Mutating an antibody Fv against a BrnT family toxin

The target was a BrnT family toxin from Betaproteobacteria: MAAALEWDSAVIWPDTRRQYGEPRMAAIGYIGLRLYYVVFVDRAESRRVISLRKANQREVKRYAEA

The starting Fv, with its heavy (H:) and light (L:) chains each numbered sequentially: VH: QVQLQESGPGLVKPSETLSLTCTVSGGSVSTRYALWGWIRQPPGKGLEWIGSILHTGIAYYNPSLKSRVTISVDTSKNQFSLKMNSMTAADTAVYYCARTESRKSGTSGYSRLFFIEYWGQGTLVTVSS VL: QSALTQPPSVSGAPGQRVAISCTGSSAKYVLSKDIHWYQQLPRTAPKLLIYGRDKRASGVPDRFSGSQSGTSASLVITGLQPEDEADYFCQSRLILEEALVFGTGTKVTVL

Structure prediction before any mutation:
């Protein structure tokens, strides 16, 4: 599922919650017809997805306005 | 140039399953961002989107039809297909296969447009008792 | 999919202007620029006419134009020609419901 996300058009920002040694990132991006909300951590050569869910109405608005 | 061609039976008995295939030529079903879809039109009536699928197998369906529809893709044959269970006379329609484009909006790099640039010729399916 | 409403028919003489509205029952059906228009000539498949609210598809004459005001989109045909007699459909999508939605359709008659 996460591999199908269109990362090159995703809106990405730091997760507001503090992380132990690794900053969490959040993103909104398309998979097919639907926007998804993703939390992930970038490491030197990899991206680890922590969670993936459908974006809610507020997050869809944020994507449209960014 | 991409071309789409529907194939399958033109007549289906009530309660049976419709099975249609769309063959893609001049392009690949693995095209990035494309959604491969089915739309139908009862005689003299409007267009109804049935569903669409990415080449990865992720599919989206019209909520009113979702319980009896399955769309699948076969990348090795450059085809995608529709199965619709429990056909009734109300399902008599022309069935189109189509490719939906997903294109960034020209005024925002974060908005996407979803529209259908390529349509098959359509195939009439009659449900007759 | 009755979420996008169009007039059932409009008519005009050759050379005249006709306009076709496409109105959503909710703002979420008519997203900014995510409104597209298709022309369907008799006994043929639909053909993309306008995408992204106001962009003409390849080969579409300048007499076709699209716009949006508030919750309503519009397709305008100026200099109406006999070959423009067809059915016209708008299309958008429901982001939260993961669905494409077609308008109810408008028959254009050239008198």
């Amino acid at each position: 599922m996460a591999a199908a996300l269109e990362w090159d058009s995703a809106v990405i920002w730091p997760d507001t919650r503090r992380q132990y040694g690794e900053p969490r990132m959040a993103a909104i991006g398309y998979i097919g017809l639907r926007l998804y909300y993703v939390v992930f951590v970038d490491r030197a050569e990899s991206r680890r997805v922590i969670s993936l869910r459908k974006a809610n109405q507020r997050e869809v608005k944020r994507y449209a306005e960014a | 140039q991409v071309q789409l061609q529907e194939s399958g039976p033109g007549l289906v008995k009530p309660s049976e399953t419709l099975s249609l295939t769309c063959t893609v030529s001049g392009g690949s079903v693995s095209t990035r961002y494309a959604l491969w879809g089915w739309i139908r039109q009862p005689p003299g009536k409007g267009l109804e989107w049935i569903g669409s699928i990415l080449h990865t197998g992720i599919a989206y369906y019209n909520p009113s039809l979702k319980s009896r529809v399955t769309i699948s893709v076969d990348t090795s044959k450059n085809q995608f297909s529709l199965k619709m269970n429990s056909m009734t006379a109300a399902d008599t329609a022309v069935y189109y296969c189509a490719r939906t484009e997903s294109r960034k909006s020209g005024t925002s790099g974060y908005s996407r447009l979803f529209f259908i640039e390529y349509w098959g010729q359509g195939t009439l399916v009659t449900v007759s008792s | 999919q009755s979420a996008l409403t169009q007039p059932p028919s409009v008519s005009g003489a050759p050379g005249q202007r006709v306009a076709i509205s496409c109105t959503g029952s909710s703002a979420k059906y008519v997203l900014s620029k995510d409104i597209h228009w298709y022309q369907q000539l008799p006994r043929t498949a639909p053909k993309l006419l306008i995408y992204g609210r106001d962009k003409r598809a390849s080969g579409v004459p300048d007499r076709f134009s699209g716009s949006q005001s508030g919750t309503s989109a519009s397709l305008v045909i100026t200099g109406l020609q006999p070959e423009d007699e067809a059915d016209y459909f708008c299309q958008s999508r429901l982001i939260l419901e993961e669905a494409l939605v077609f308008g109810t359709g408008t028959k254009v008659t050239v008198l």

All structures and binding effects described here were computed, and none was measured.

Candidate 1. H:R112->Y replaced a CDR-H3 arginine that lay against target Y30 and formed a salt bridge with target E6. The variant was predicted to lose affinity, so the starting design remained the parent. No reliable pose emerged, but tyrosine has no positive charge to pair with E6, which may explain the loss.

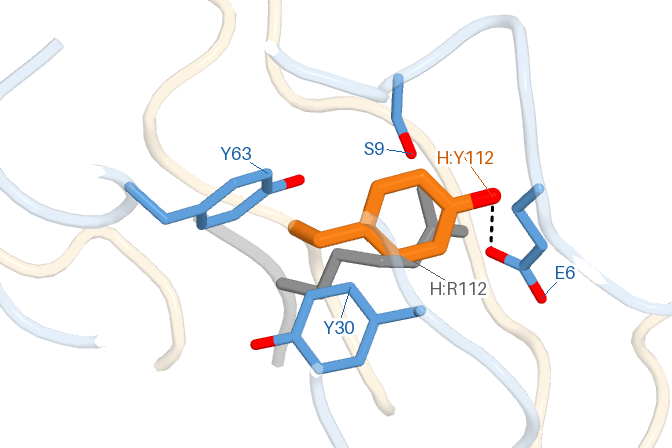
H:R112->Y near target E6, S9, Y30 and Y63, with the old side chain gray, the new one orange and the target blue. Throughout, dashed lines are the polar contacts of just the one model drawn; a bond that most other predictions lack is treated as absent in the text.

Candidate 2. H:K104->L and H:F114->Q both lay in CDR-H3. The lysine only grazed target D8 and S9, whereas the phenylalanine rested on target Y30, G32 and L33. With both introduced, predicted affinity fell. The pose was uncertain; losing the ring from a largely nonpolar patch was a plausible cause, though the lysine mutation could have contributed.

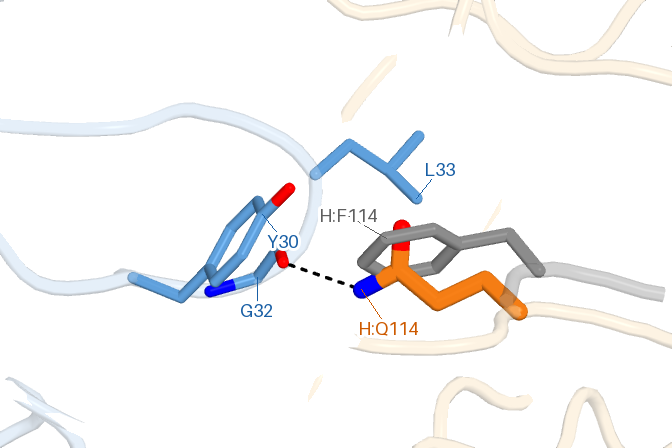
H:F114->Q beside target Y30, G32 and L33.

Candidate 3. H:R112->S put a small polar residue in place of the arginine that met target E6 and Y30. It was expected to come out behind the parent, and it had no dependable pose. Since large and small neutral replacements both suffered, arginine's charge and reach probably mattered more than bulk.

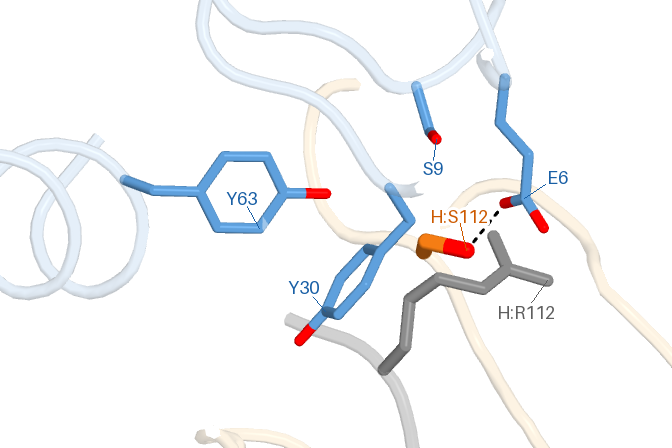
H:R112->S near target E6, S9, Y30 and Y63.

Candidate 4. H:F114->Y added a hydroxyl to the ring lying on target Y30, G32 and L33. Against the parent, predicted binding was weaker. The complex could not be placed with confidence, but this lone mutation suggested a snug site with little room, or no hydrogen-bond partner, at the ring's tip.

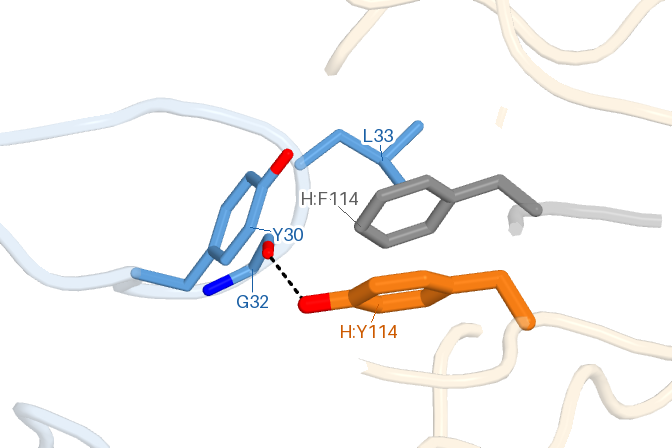
H:F114->Y beside target Y30, G32 and L33.

Candidate 5. H:F114->D came with L:E98->L and L:L100->V in CDR-L3. H:F114 covered the target's Y30 patch, L:E98 formed salt bridges with target R34 and K54, and L:L100 brushed target L33. The variant was predicted to lose a great deal of affinity. No trustworthy pose was found. Putting a carboxylate on a nonpolar surface and removing one from beside basic residues could each have been costly.

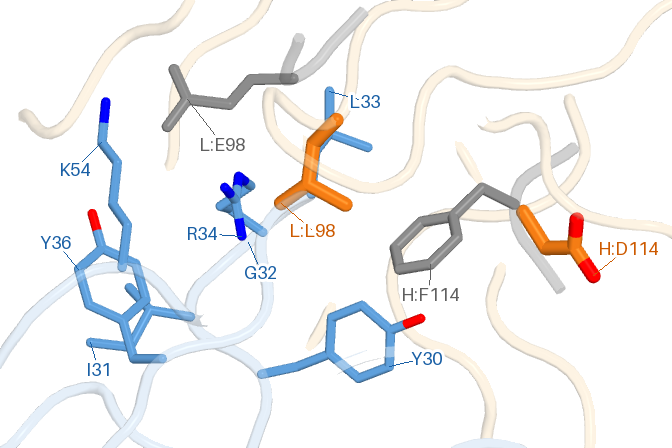
L:E98->L and H:F114->D laid onto the parent's pose, with target Y30 to R34, Y36 and K54.

Candidate 6. H:L54->P changed a CDR-H2 leucine resting on target G32. H:Y110->L changed a CDR-H3 tyrosine that touched target V11, Y63 and A66 and hydrogen-bonded to Y63 through its own backbone. With these introduced, modelled affinity fell sharply, and the pose was unresolved. Proline may have distorted CDR-H2, or leucine may have fitted less well than the ring.

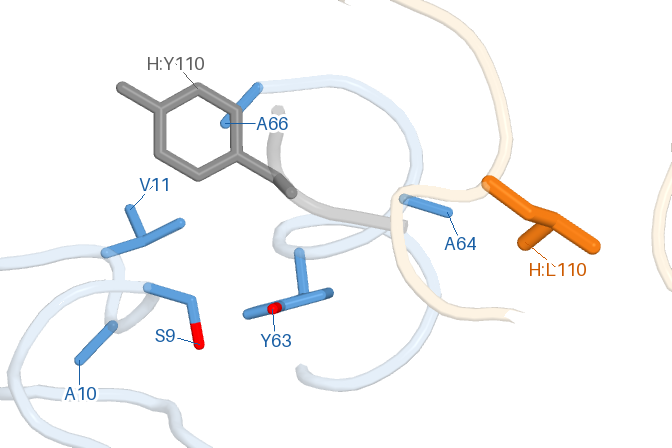
H:Y110->L laid onto the parent's pose, with target S9, A10, V11, Y63, A64 and A66.

Candidate 7. L:R93->N shortened a CDR-L3 residue that leaned on target Y30 and hydrogen-bonded to it. It was predicted to come out ahead and became the new parent. The asparagine made only glancing contact with Y30, so contacts did not explain the gain. Perhaps a compact, neutral side chain was easier to accommodate there.

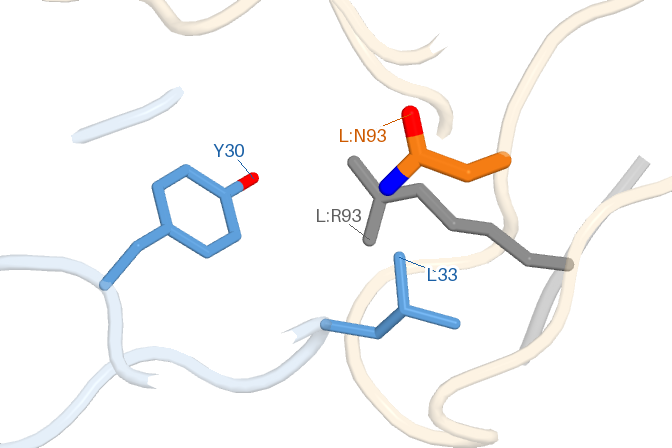
L:R93->N beside target Y30 and L33.

Candidate 8. H:I58->E and H:Y60->F in CDR-H2 came with L:K33->R in CDR-L1. H:I58 had no stable target contact, H:Y60 lay on target G32 and L33 and hydrogen-bonded to the backbone of target I31, and L:K33 touched target A64. Relative to the parent, computed binding was stronger, and all three were carried forward. H:E58 formed a salt bridge with target R34 and a hydrogen bond with target Y36. H:F60 gave up the backbone bond but extended its packing to R34, while L:R33 made no lasting contact. H:L35 and H:L54 settled against target G32, and L:E98 against target L33. The new charge pair was an attractive explanation, though no mutation was tested alone.

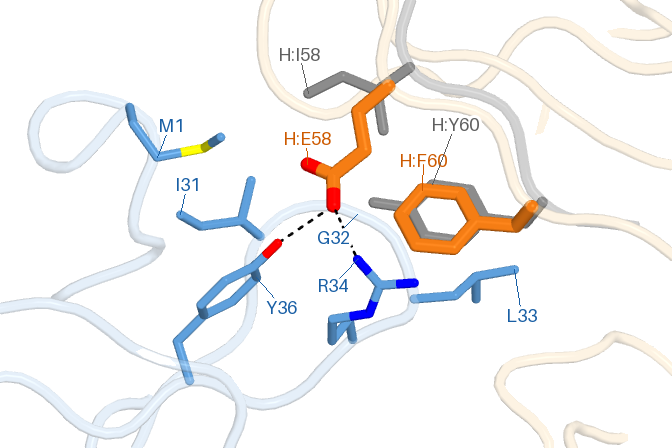
H:Y60->F and H:I58->E with target M1, I31 to R34, and Y36.

Candidate 9. H:Y110->K, H:F114->H and L:E97->Q were combined. In this parent, neither H:Y110 nor L:E97 held a steady target contact, while H:F114 still lay on target Y30, G32 and L33. The variant was predicted to lose much of its affinity. With no credible pose and three simultaneous changes, the cause could not be assigned.

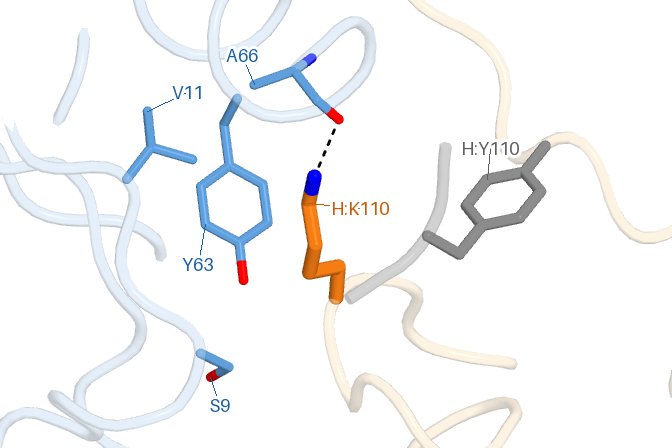
H:Y110->K near target S9, V11, Y63 and A66.

Candidate 10. H:Y33->V, in CDR-H1, came with L:E98->I and L:L100->I. The tyrosine rested on target E6, both light-chain residues touched target L33, and L:E98 also paired with target R34 and K54. With these introduced, predicted affinity dropped steeply, and no pose was convincing. As in candidate 5, a hydrophobic residue had replaced L:E98, pointing to the lost salt bridges, although both candidates also altered L:L100 and an aromatic residue.

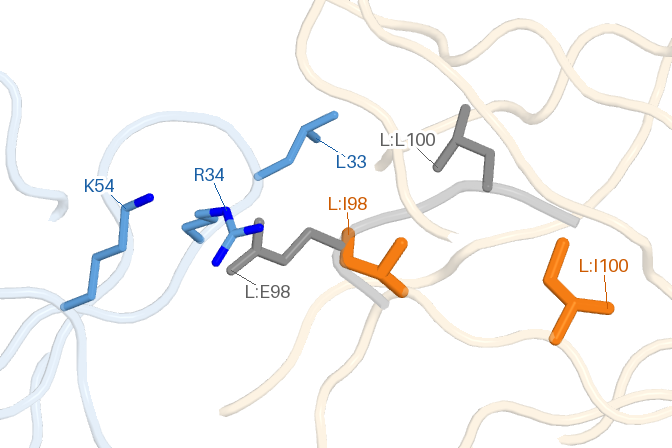
L:E98->I and L:L100->I near target L33, R34 and K54.

Candidate 11. H:R112->L came with L:Y29->G and L:L96->V. The arginine now paired with target E6 and D8, hydrogen-bonded to target S9 and touched target Y30. L:Y29 had no regular contact, and L:L96 lay on target Q57 and V60. The variant was expected to rank behind the parent. H:L112 still packed against E6, S9 and Y30 but made no polar bonds, while neither L:G29 nor L:V96 held on to the target. Lost charge pairing and lost reach to the target's helix were both likely costs.

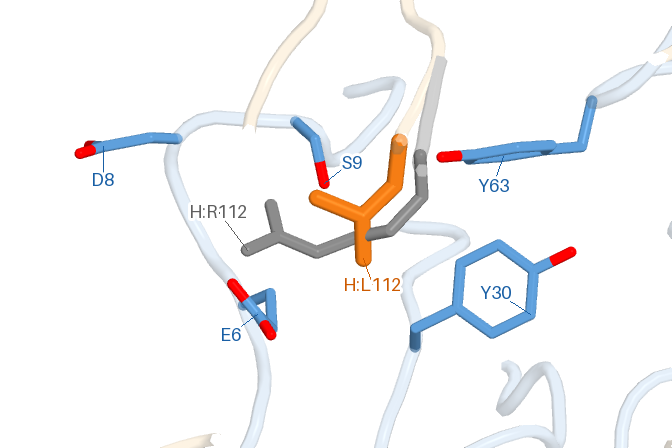
H:R112->L among target E6, D8, S9, Y30 and Y63.

Candidate 12. H:R112->S and H:F114->E came with L:S32->G. These replaced the partner of target E6 and D8, the ring on target Y30, G32 and L33, and a CDR-L1 serine without stable contacts. Against the parent, modelled binding was far weaker. The pose was undetermined, but CDR-H3 had lost a positive charge and gained a negative one, probably a poor match for the nearby target acids and nonpolar patch.

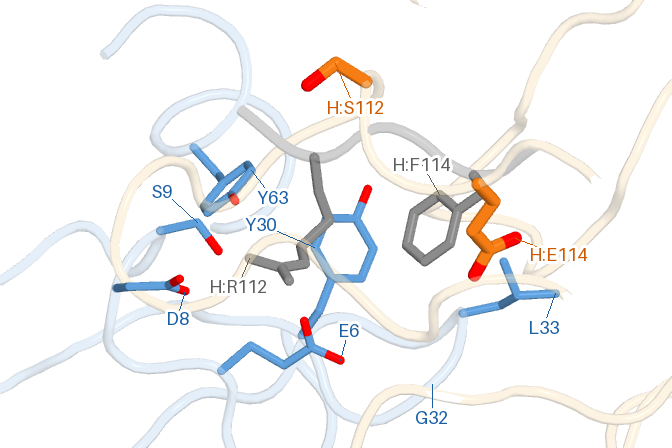
H:R112->S and H:F114->E laid onto the parent's pose, with target E6, D8, S9, Y30, G32, L33 and Y63.

Candidate 13. H:F114->H and H:F115->R changed adjacent phenylalanines, the first lying on target Y30, G32 and L33 and the second without steady target contact. The variant was predicted to gain affinity and became the parent. H:H114 kept a ring against Y30 and L33 and added a hydrogen bond to the backbone of G32; H:R115 did not engage the target. The loop's contacts shifted: H:R112 lost its salt bridges, H:R103 and the backbone of H:K104 took up target E6, and H:L113 met Y30. A small ring able to hydrogen-bond may have suited the site, but the same histidine appeared in candidate 9, so the benefit could have depended on H:R115 or been masked there by the other mutations.

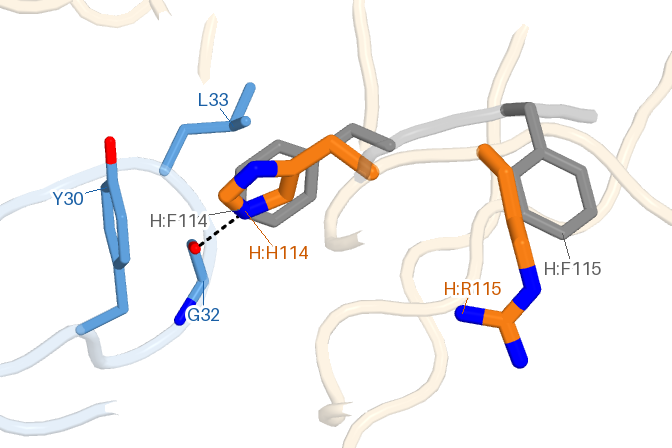
H:F114->H and H:F115->R with target Y30, G32 and L33.

Candidate 14. H:Y33->R came with L:L100->Y. The tyrosine lay on target E6 and hydrogen-bonded to the backbone of target L5, and the leucine touched target L33. With both introduced, computed affinity fell. H:R33 formed a salt bridge with E6 and L:Y100 still met L33, but the L5 bond disappeared, as did the contacts of H:R103 and H:K104 with E6. The new salt bridge may have displaced more than it added.

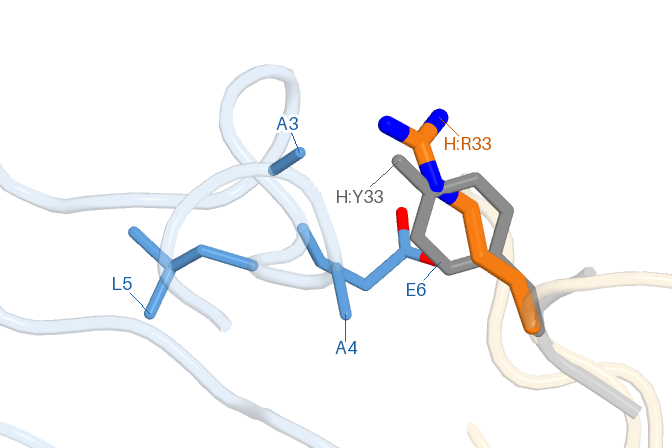
H:Y33->R beside target A3, A4, L5 and E6.

Candidate 15. H:S111->T and H:L113->W enlarged two CDR-H3 residues. The serine just reached target S9, and the leucine packed against target S9 and Y30. The variant was predicted to fall far behind the parent and yielded no reliable pose. Tryptophan may have been too bulky, although threonine could also have disturbed the loop.

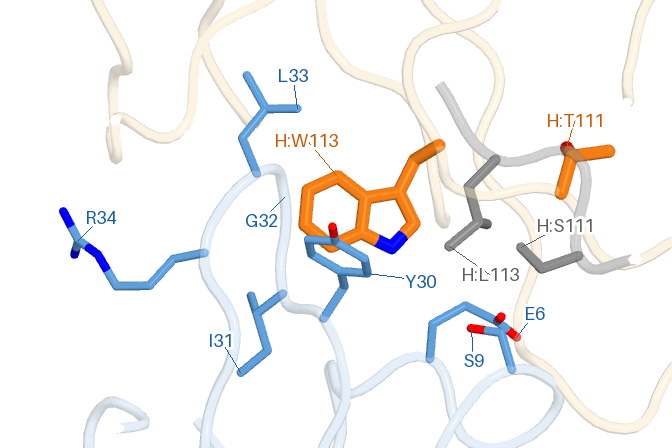
H:L113->W and H:S111->T laid onto the parent's pose, with target E6, S9 and Y30 to R34.

The best design was candidate 13, carrying H:I58->E, H:Y60->F, H:F114->H, H:F115->R, L:K33->R and L:R93->N. It was predicted to bind far better than the starting design, with moderate confidence in the modelled interface.

Its sequence was: VH: QVQLQESGPGLVKPSETLSLTCTVSGGSVSTRYALWGWIRQPPGKGLEWIGSILHTGEAFYNPSLKSRVTISVDTSKNQFSLKMNSMTAADTAVYYCARTESRKSGTSGYSRLHRIEYWGQGTLVTVSS VL: QSALTQPPSVSGAPGQRVAISCTGSSAKYVLSRDIHWYQQLPRTAPKLLIYGRDKRASGVPDRFSGSQSGTSASLVITGLQPEDEADYFCQSNLILEEALVFGTGTKVTVL

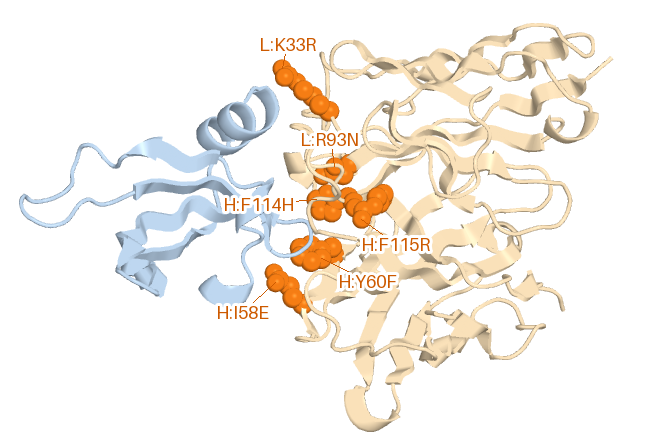
The final complex, with the target pale blue, the binder pale orange and side chains differing from the start as orange spheres.

The predictions favored a binder centered on target Y30 to R34. Target G32 and L33 took nonpolar cover from H:L35, H:W49, H:L54, H:F60 and L:L100. Target Y30 suited leucine at H:113, a compact ring at H:114 (histidine alongside H:R115, or phenylalanine) and a small neutral residue at L:93, whose asparagine hydrogen-bonded to it in the final model. Target R34 favored acidic partners at H:58 and L:98. Target L5, E6 and D8 were met by H:Y33 and basic CDR-H3 residues, while the leucine at L:96 and isoleucine at L:95 reached the helix at target V60.

The predictions argued against tyrosine at H:114 and, less directly because other mutations came along, against acids there, hydrophobic residues at L:98, extra bulk at H:113 and replacing H:Y33 or H:Y110. They also favored keeping H:R112, since every replacement fared worse, although its salt bridges were absent from the final model.